# Minibinder design against an Enterococcus fimbrial protein

The target was an isopeptide-forming domain-containing fimbrial protein from Enterococcus.

Target sequence: MFLFYLVNVPPTPPAETKVPKVELTKTADKANAKVGEEITYTITAKNSGNGDWENGTITDKIPTEYVNLISGTTVVNGEKVEDNKVWKDNVLNVKQTIKAGESVTITFKVKTIKGAEGGKRLRMWQRQMIQTYHQLHQQKQKYL

Starting binder: DDYGKMSEKQKKRFIRLVLLSLDIEDSVERHAAFNEVVDGLPGKVKKAFLKRKKEIDDNPELSFFFTQDQILLFYALALINIIKAFNKGGLSSQ

This is the structural model for those sequences.
Amino acid sequence: MFLFYLVNVPPTPPAETKVPKVELTKTADKANAKVGEEITYTITAKNSGNGDWENGTITDKIPTEYVNLISGTTVVNGEKVEDNKVWKDNVLNVKQTIKAGESVTITFKVKTIKGAEGGKRLRMWQRQMIQTYHQLHQQKQKYL
Amino acid sequence: DDYGKMSEKQKKRFIRLVLLSLDIEDSVERHAAFNEVVDGLPGKVKKAFLKRKKEIDDNPELSFFFTQDQILLFYALALINIIKAFNKGGLSSQ
């Protein structure tokens, strides 16, 4: 009887599900640049979930009509990385594990090959994103 | 060829599914749910959307200026517009 009660110890509560929640942000240090000027881009990946993001990849593409990557300028969490380890065909791929509650920051520099259009293109795309958000909100009101 | 036409009821159902997918809080699950909606579309609508998606994906300015979560909003609006236009004025992917 006592052994039977030890075998029937109250069930252990289910383990809490651990789920990563990674969000990317991308900022530039300039909205406009003349030909030959540099723009520093910062990508931040933040894991606000309660689980680790394991074997993840942070990806970004460079608009090579307007900018070129400046070689040797890529920094991941404060450490410089060789371009051929994270760049291929103007696409950044950084393999990362991000623990729950932590962030990874990537910076790199580009050189403008079309003058002030970088700032105009950014503002044009920002306006299109605002209009997209507005139109989707209208669709939600109509269909939901 | 009008094979794969959608009724107005079917169009509303798919548009609703697209919009509901965007409200999913978890980013990985949100993208997966959107892709499941795409996979369930009639083949001609799906083909038209995938062609437009390729145009978006091939534009490096979008990936440079925006996160993948923000780009999903471009996909979603494009898909809704394709669904609305399907069977109108011969605007069919096939």
């Amino acid at each position: 009887m006592f052994l039977f009660y030890l075998v029937n110890v109250p069930p252990t509560p289910p383990a809490e599900t651990k789920v990563p929640k990674v969000e990317l942000t991308k900022t530039a240090d300039k909205a406009n640049a003349k030909v030959g000027e540099e723009i520093t881009y910062t990508i931040t990946a933040k894991n606000s979930g309660n689980g680790d993001w394991e074997n993840g990849t942070i990806t970004d593409k460079i608009p090579t009509e307007y900018v070129n990557l400046i070689s040797g300028t890529t920094v991941v969490n404060g450490e410089k990385v060789e371009d051929n380890k994270v760049w291929k065909d103007n696409v950044l791929n950084v393999k990362q594990t991000i623990k729950a509650g932590e962030s990874v920051t990537i910076t790199f520099k580009v050189k403008t090959i079309k003058g002030a259009e970088g700032g105009k293109r950014l503002r044009m795309w920002q306006r299109q994103m605002i209009q997209t958000y507005h139109q989707l909100h209208q669709q939600k009101q109509k269909y939901l | 060829d009008d094979y794969g036409k959608m009724s107005e009821k079917q169009k509303k159902r798919f548009i609703r599914l697209v919009l509901l997918s965007l409200d999913i809080e978890d980013s990985v699950e949100r993208h997966a749910a959107f892709n499941e909606v795409v996979d369930g579309l009639p083949g001609k609508v799906k083909k038209a959307f995938l062609k437009r998606k390729k145009e978006i994906d091939d534009n490096p300015e979008l990936s440079f200026f925006f996160t993948q979560d923000q780009i999903l909003l471009f996909y979603a609006l494009a898909l809704i517009n394709i669904i609305k236009a399907f069977n109108k004025g011969g605007l069919s992917s096939q």

All structures and effects on binding described here were computed predictions, not measurements.

## Trial 1: leucine 19 to histidine

Changing leucine 19 to histidine, in the binder's first helix, lowered predicted affinity. Leucine had rested against the target's Gln139, Lys140, Tyr143 and Leu144. Histidine reached Leu136 and hydrogen-bonded to the Lys140 backbone, but lost Tyr143 and Leu144. The polar ring probably suited this largely nonpolar patch less well, and leucine stayed.

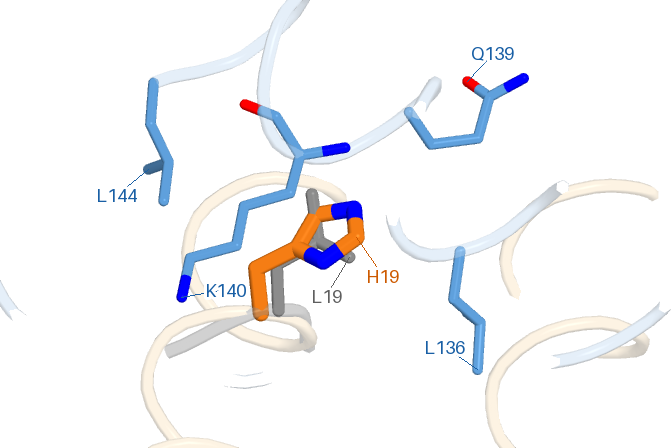
Leucine 19 to histidine near target Leu136, Gln139, Lys140 and Leu144, with the old side chain gray, the new one orange and the target blue. Each close-up shows one of several predicted models, with close polar atoms joined by dashes; some don't hold up in repeat predictions, and the text doesn't count them.

## Trial 2: aspartate 23 to asparagine, phenylalanine 64 to lysine

Changing aspartate 23 to asparagine and phenylalanine 64 to lysine was computed to be favorable. At the end of the first helix, Asn23 replaced a salt bridge to the target's Lys140 with hydrogen bonds to that residue and the Pro20 backbone. Loop residue 64 gave up contacts with the target's Lys26, Tyr41, Ile62, Pro63 and Phe108 for a salt bridge to Glu65. The binder also repositioned, so neither change could be credited alone. Both entered the running best.

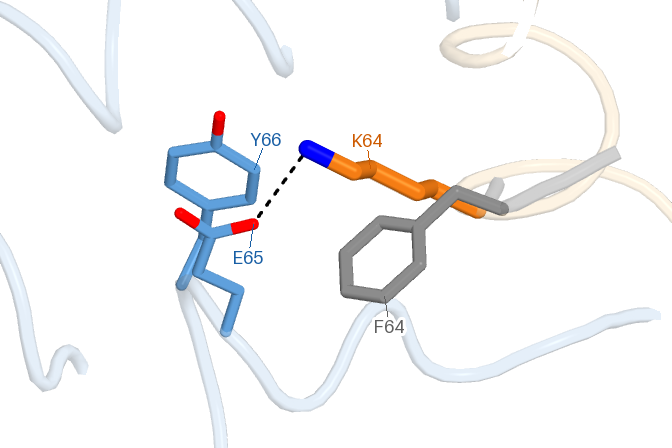
Phenylalanine 64 to lysine near target Glu65 and Tyr66, with the old binder overlaid on the new pose.

## Trial 3: glutamate 25 to leucine, leucine 77 to phenylalanine

Predicted affinity was lower with glutamate 25 changed to leucine and leucine 77 to phenylalanine. Loop residue 25 left the target's Asn55 and only grazed Asn8 and Trp53. In the binder's fourth helix, Phe77 met the same target residues as leucine: Thr132, Gln135 and Leu136. Either the weaker loop contact or the bulkier ring could have caused the accompanying shift in pose. Neither change was kept.

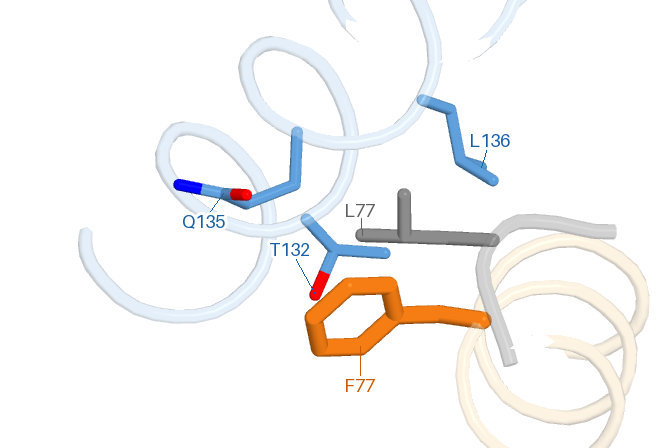
Leucine 77 to phenylalanine beside target Thr132, Gln135 and Leu136.

## Trial 4: lysine 12 to methionine, isoleucine 80 to valine

Together, lysine 12 to methionine and isoleucine 80 to valine were computed to be unfavorable. Residue 12, in the first helix, still touched the target's Tyr143, and residue 80, in the fourth, still touched Gln139. The binder's Lys84 lost contact with Tyr143, but the contacts otherwise explained little. Both changes were dropped.

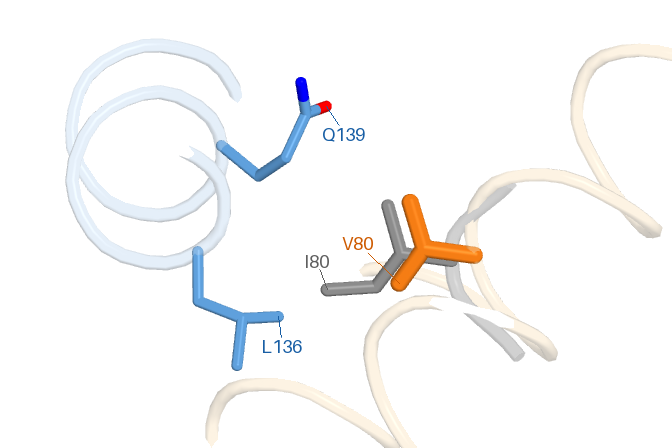
Isoleucine 80 to valine near target Leu136 and Gln139.

## Trial 5: glycine 40 to serine

Glycine 40 to serine, in the binder's second helix, raised predicted affinity and joined the running best. Neither residue made steady contact with the target. Elsewhere, the binder's Asn23 settled against the target's Pro20 and gained a backbone hydrogen bond with Trp53, which the binder's Glu25 now also touched. The benefit was presumably indirect, perhaps because serine restricts the backbone more than glycine.

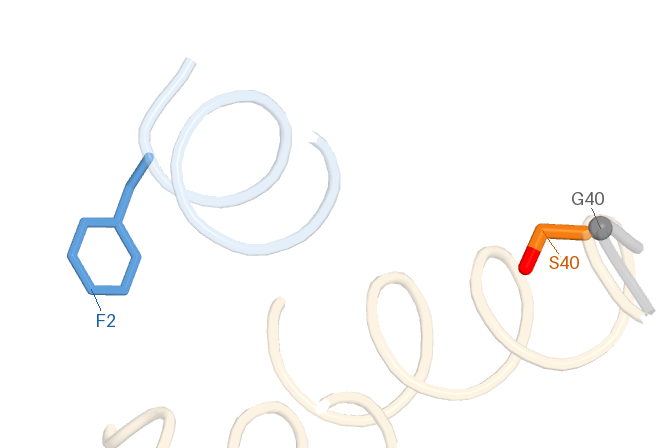
Glycine 40 to serine, shown with target Phe2.

## Trial 6: asparagine 23 to aspartate

Reverting asparagine 23 to aspartate made predicted affinity much lower. Aspartate restored the salt bridge with the target's Lys140 but lost the hydrogen bonds with Pro20 and Trp53, along with the packing against Pro20. Unlike the amide, its carboxylate could not donate a hydrogen bond. The salt bridge apparently did not compensate for losing hold of these target loops, so asparagine remained.

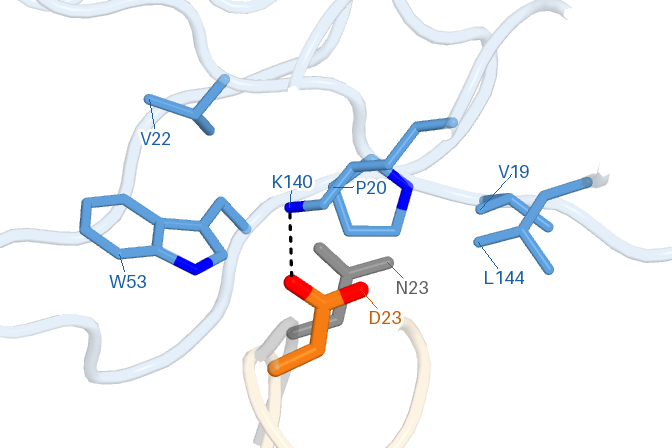
Asparagine 23 to aspartate among target Pro20, Val22, Trp53 and Lys140.

## Trial 7: phenylalanine 66 to asparagine, leucine 73 to glutamine

The pairing of phenylalanine 66 to asparagine with leucine 73 to glutamine was computed to be strongly unfavorable. Loop residue Phe66 had covered the target's Trp125 and Met129, which asparagine only brushed. In the fourth helix, Gln73 kept the target's Leu136 but lost Met129 and Tyr133. The binder's Asn23 also let go of Pro20 and Trp53. Polar amides were probably poor partners for this hydrophobic helix face, though their effects were not separated. Both were discarded.

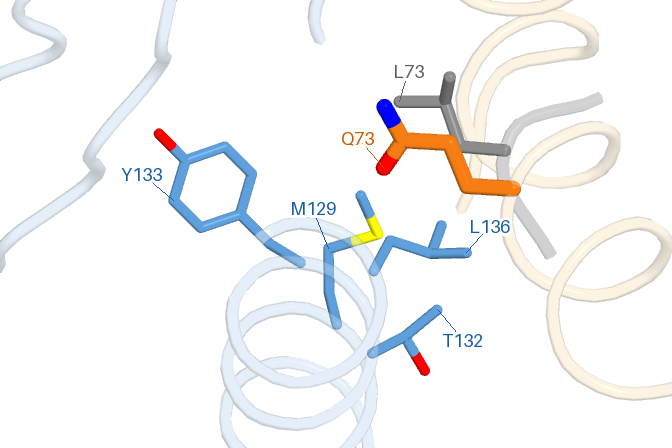
Leucine 73 to glutamine facing target Met129, Thr132, Tyr133 and Leu136.

## Trial 8: asparagine 23 to aspartate, glutamate 25 to lysine

Predicted affinity fell sharply when asparagine 23 to aspartate was combined with glutamate 25 to lysine. Asp23 again held only the target's Lys140. Lys25 stayed against the target's Trp53 and Glu54, lost Gly56 and gained a backbone hydrogen bond with Thr57. Aspartate alone had already caused a large predicted loss, so lysine's contribution was unclear. The running best was unchanged.

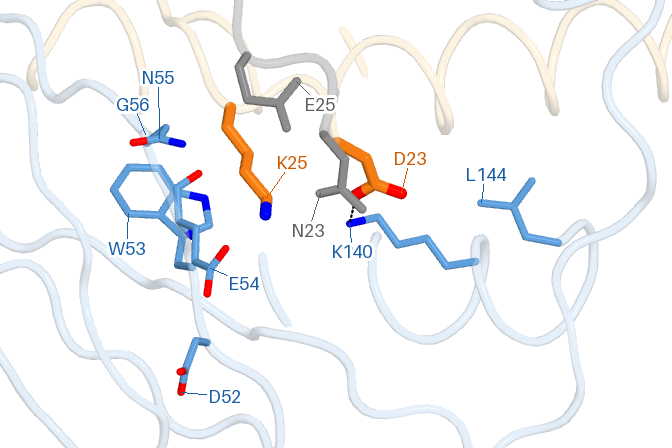
Glutamate 25 to lysine and asparagine 23 to aspartate near target Trp53, Glu54, Gly56 and Lys140.

## Trial 9: threonine 67 to serine

Threonine 67 to serine, in the loop before the binder's fourth helix, gave much lower predicted affinity. Threonine had nestled against the target's Thr59, Asp60, Lys61 and Val91. Serine hydrogen-bonded to Thr59 and kept Val91 but lost Asp60 and Lys61, while the binder's Gln70 lost its hydrogen bond to Tyr133. Threonine's methyl group likely helped seat the loop against the target strand, and threonine was retained.

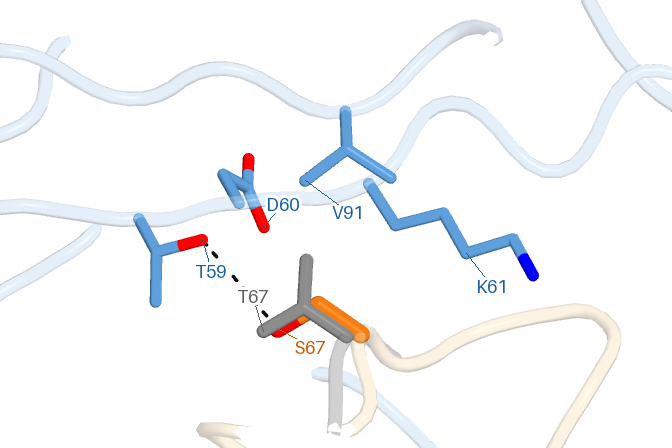
Threonine 67 to serine beside target Thr59, Asp60, Lys61 and Val91.

## Trial 10: lysine 64 to glutamine, phenylalanine 74 to tyrosine

Changing lysine 64 to glutamine and phenylalanine 74 to tyrosine was computed to be highly unfavorable. Gln64 touched the target's Pro63 but could not form the salt bridge with Glu65. In the fourth helix, Tyr74 kept the target's Met129 and lost Gln128 and Thr132, perhaps because its hydroxyl was hard to accommodate. The binder moved, and its Asn23 released Pro20 and Trp53. Either change could have been responsible, and neither was kept.

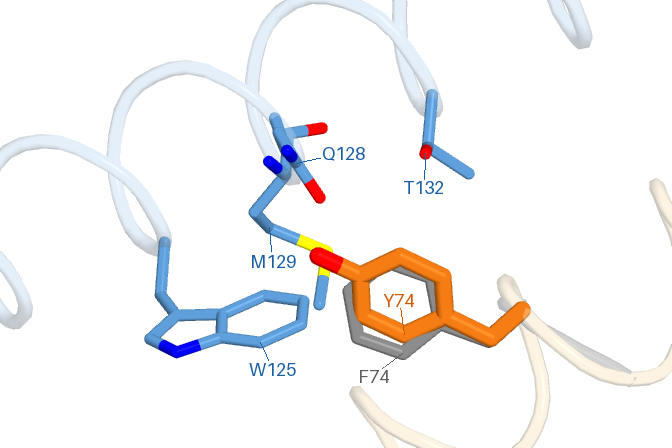
Phenylalanine 74 to tyrosine near target Trp125, Gln128, Met129 and Thr132, with the old binder overlaid on the new pose.

## Trial 11: glutamate 25 to proline

With glutamate 25 changed to proline, predicted affinity was higher. Proline kept the target's Trp53 and Glu54, gave up Gly56 and added a backbone hydrogen bond with Thr57. The binder's Ser27 also reached Thr57, and its Asn23 gained contact with Lys21 and a hydrogen bond to the Val22 backbone. The rigid ring may have held the loop in a shape that matched the target. This became the running best.

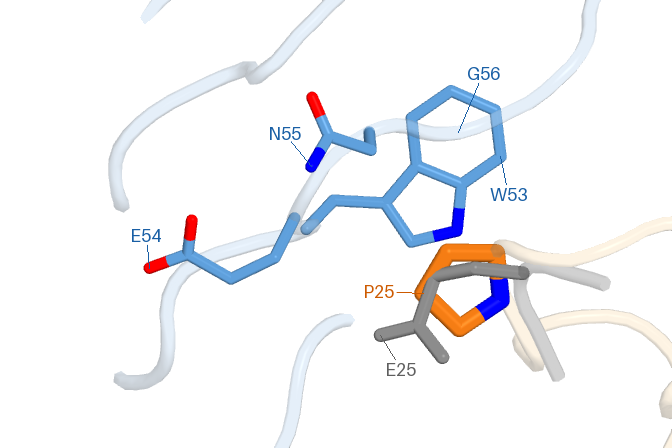
Glutamate 25 to proline beside target Trp53, Glu54, Asn55 and Gly56.

## Trial 12: isoleucine 80 to arginine

Isoleucine 80 to arginine left predicted affinity about the same. Arginine kept the contact with the target's Gln139 and added a hydrogen bond to it, but brought a positive charge near Lys142. Meanwhile, the binder's Lys84 lost its contacts with Gln139 and Tyr143. Gains and losses seemed to cancel, and isoleucine stayed.

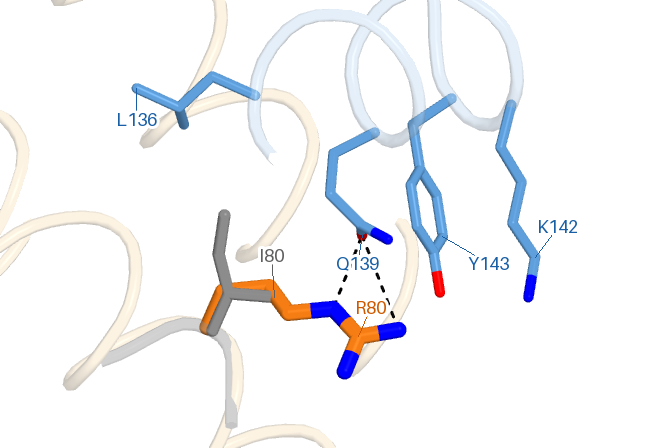
Isoleucine 80 to arginine near target Leu136, Gln139, Lys142 and Tyr143.

## Trial 13: lysine 84 to valine

Lysine 84 to valine, in the fourth helix, was computed to be roughly neutral. The shorter side chain lost the hydrogen bond to the target's Gln139 and hardly reached Tyr143. Removing a like charge near the target's Lys142 may have offset those losses. The change was not carried forward.

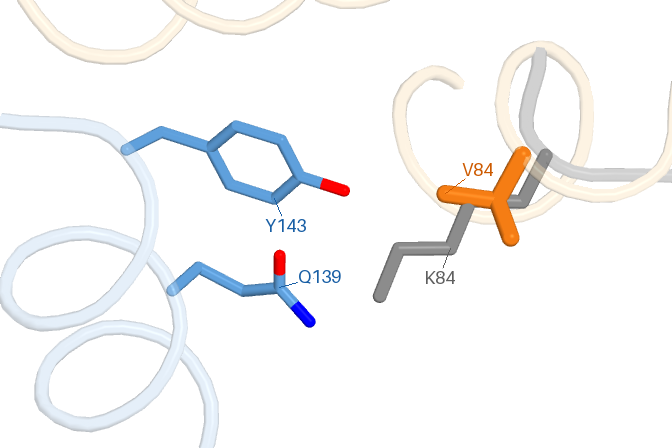
Lysine 84 to valine near target Gln139 and Tyr143.

## Trial 14: proline 25 to lysine

Changing proline 25 to lysine brought a large drop in predicted affinity. Lysine touched the target's Glu54 and Asn55 and hydrogen-bonded to the Glu54 backbone, but lost Trp53 and Thr57. The binder's Asn23 also lost Lys21, Val22 and Trp53. This suggested that proline had been organizing its neighbors as well as making its own contacts, and it remained in the running best.

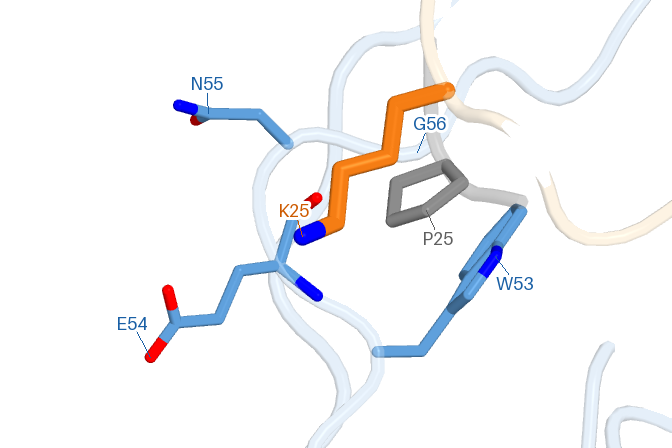
Proline 25 to lysine beside target Trp53, Glu54, Asn55 and Gly56.

## Trial 15: phenylalanine 65 to valine

Predicted affinity hardly moved when phenylalanine 65, in the binder's loop, was changed to valine. Valine kept the target's Leu122 and Trp125 while losing Pro63, Tyr66 and Arg121. The binder's Phe66 gained a backbone hydrogen bond with the target's Lys61. A smaller hydrophobic side chain appeared sufficient, but offered no advantage and was not adopted.

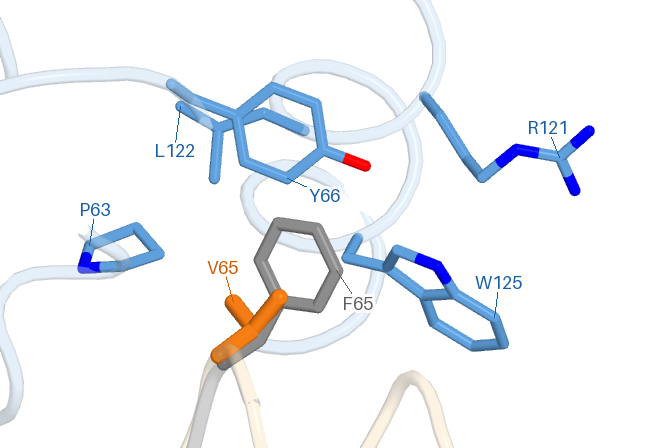
Phenylalanine 65 to valine among target Pro63, Tyr66, Arg121, Leu122 and Trp125.

## Trial 16: leucine 20 to valine

Leucine 20 to valine, in the first helix, had little effect on predicted affinity. Leucine had touched the target's Leu6 and Leu144, whereas valine only skimmed Leu144. The binder's Ile24 also lost the target's Phe2. These hydrophobic contacts apparently contributed little, and the running best kept leucine.

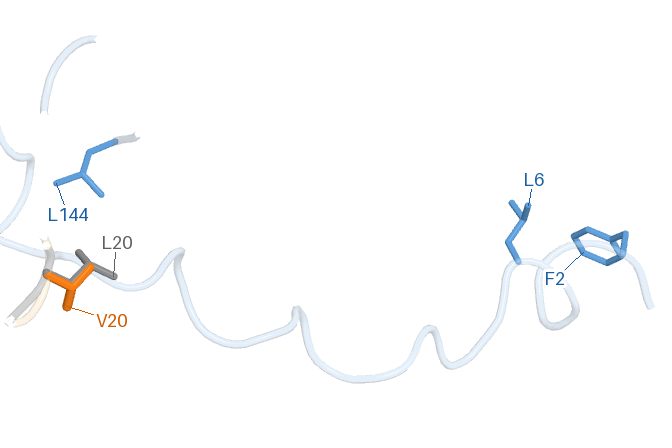
Leucine 20 to valine near target Phe2, Leu6 and Leu144.

## Trial 17: asparagine 23 to glutamate

Asparagine 23 to glutamate was computed to be about neutral. Glutamate formed a salt bridge with the target's Lys140 and lost the hydrogen bond to Pro20. It still lay against Pro20 and Lys21 and kept the hydrogen bonds with Val22 and Trp53. Negative charge alone therefore seemed not to explain aspartate's results. Glutamate's longer reach, or the presence of the binder's Pro25, may have preserved the loop contacts. Asparagine stayed.

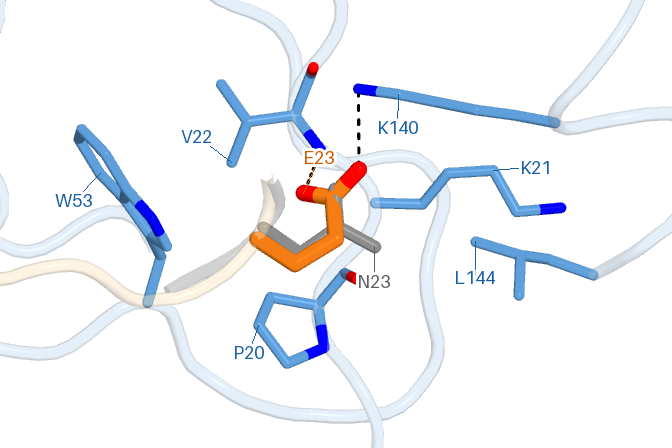
Asparagine 23 to glutamate among target Pro20, Lys21, Val22, Trp53 and Lys140.

## The final design

The best design overall came from trial 11. It carried aspartate 23 to asparagine, glutamate 25 to proline, glycine 40 to serine and phenylalanine 64 to lysine. Its interface was modelled with confidence, and its predicted affinity was much higher than that of the starting binder.

Final binder: DDYGKMSEKQKKRFIRLVLLSLNIPDSVERHAAFNEVVDSLPGKVKKAFLKRKKEIDDNPELSKFFTQDQILLFYALALINIIKAFNKGGLSSQ

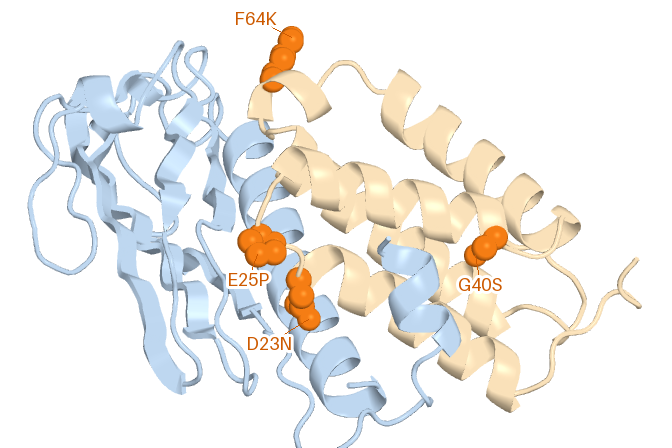
The final complex, with the target pale blue, the binder pale orange and side chains that differ from the start as orange spheres.

## What the predictions favored for this target

The predictions favored hydrophobic cover along the target's helical face from Trp125 to Leu144, supplied by binder Leu19, Phe66, Leu73, Phe74 and Leu77. Designs with more polar residues at 19, 66, 73 or 74, or a larger ring at 77, had lower predicted affinity, although only position 19 was tested alone.

Against the target's Pro20 to Val22 and Trp53 to Thr57, they favored asparagine or glutamate at binder position 23 and proline at 25, and disfavored aspartate at 23 and lysine at 25. Beside the target's Thr59 to Lys61, binder position 67 did much better as threonine than as serine. Serine was preferred to glycine at 40, probably indirectly. Lysine at 64 was never tested alone, and its salt bridge was not among the final contacts.

Binder positions 20, 65, 80 and 84 each tolerated a substitution with little computed effect. Overall, the predictions favored keeping the helical face covered and the contacts around binder residues 23, 25 and 67 intact over trading them for a new salt bridge or hydrogen bond.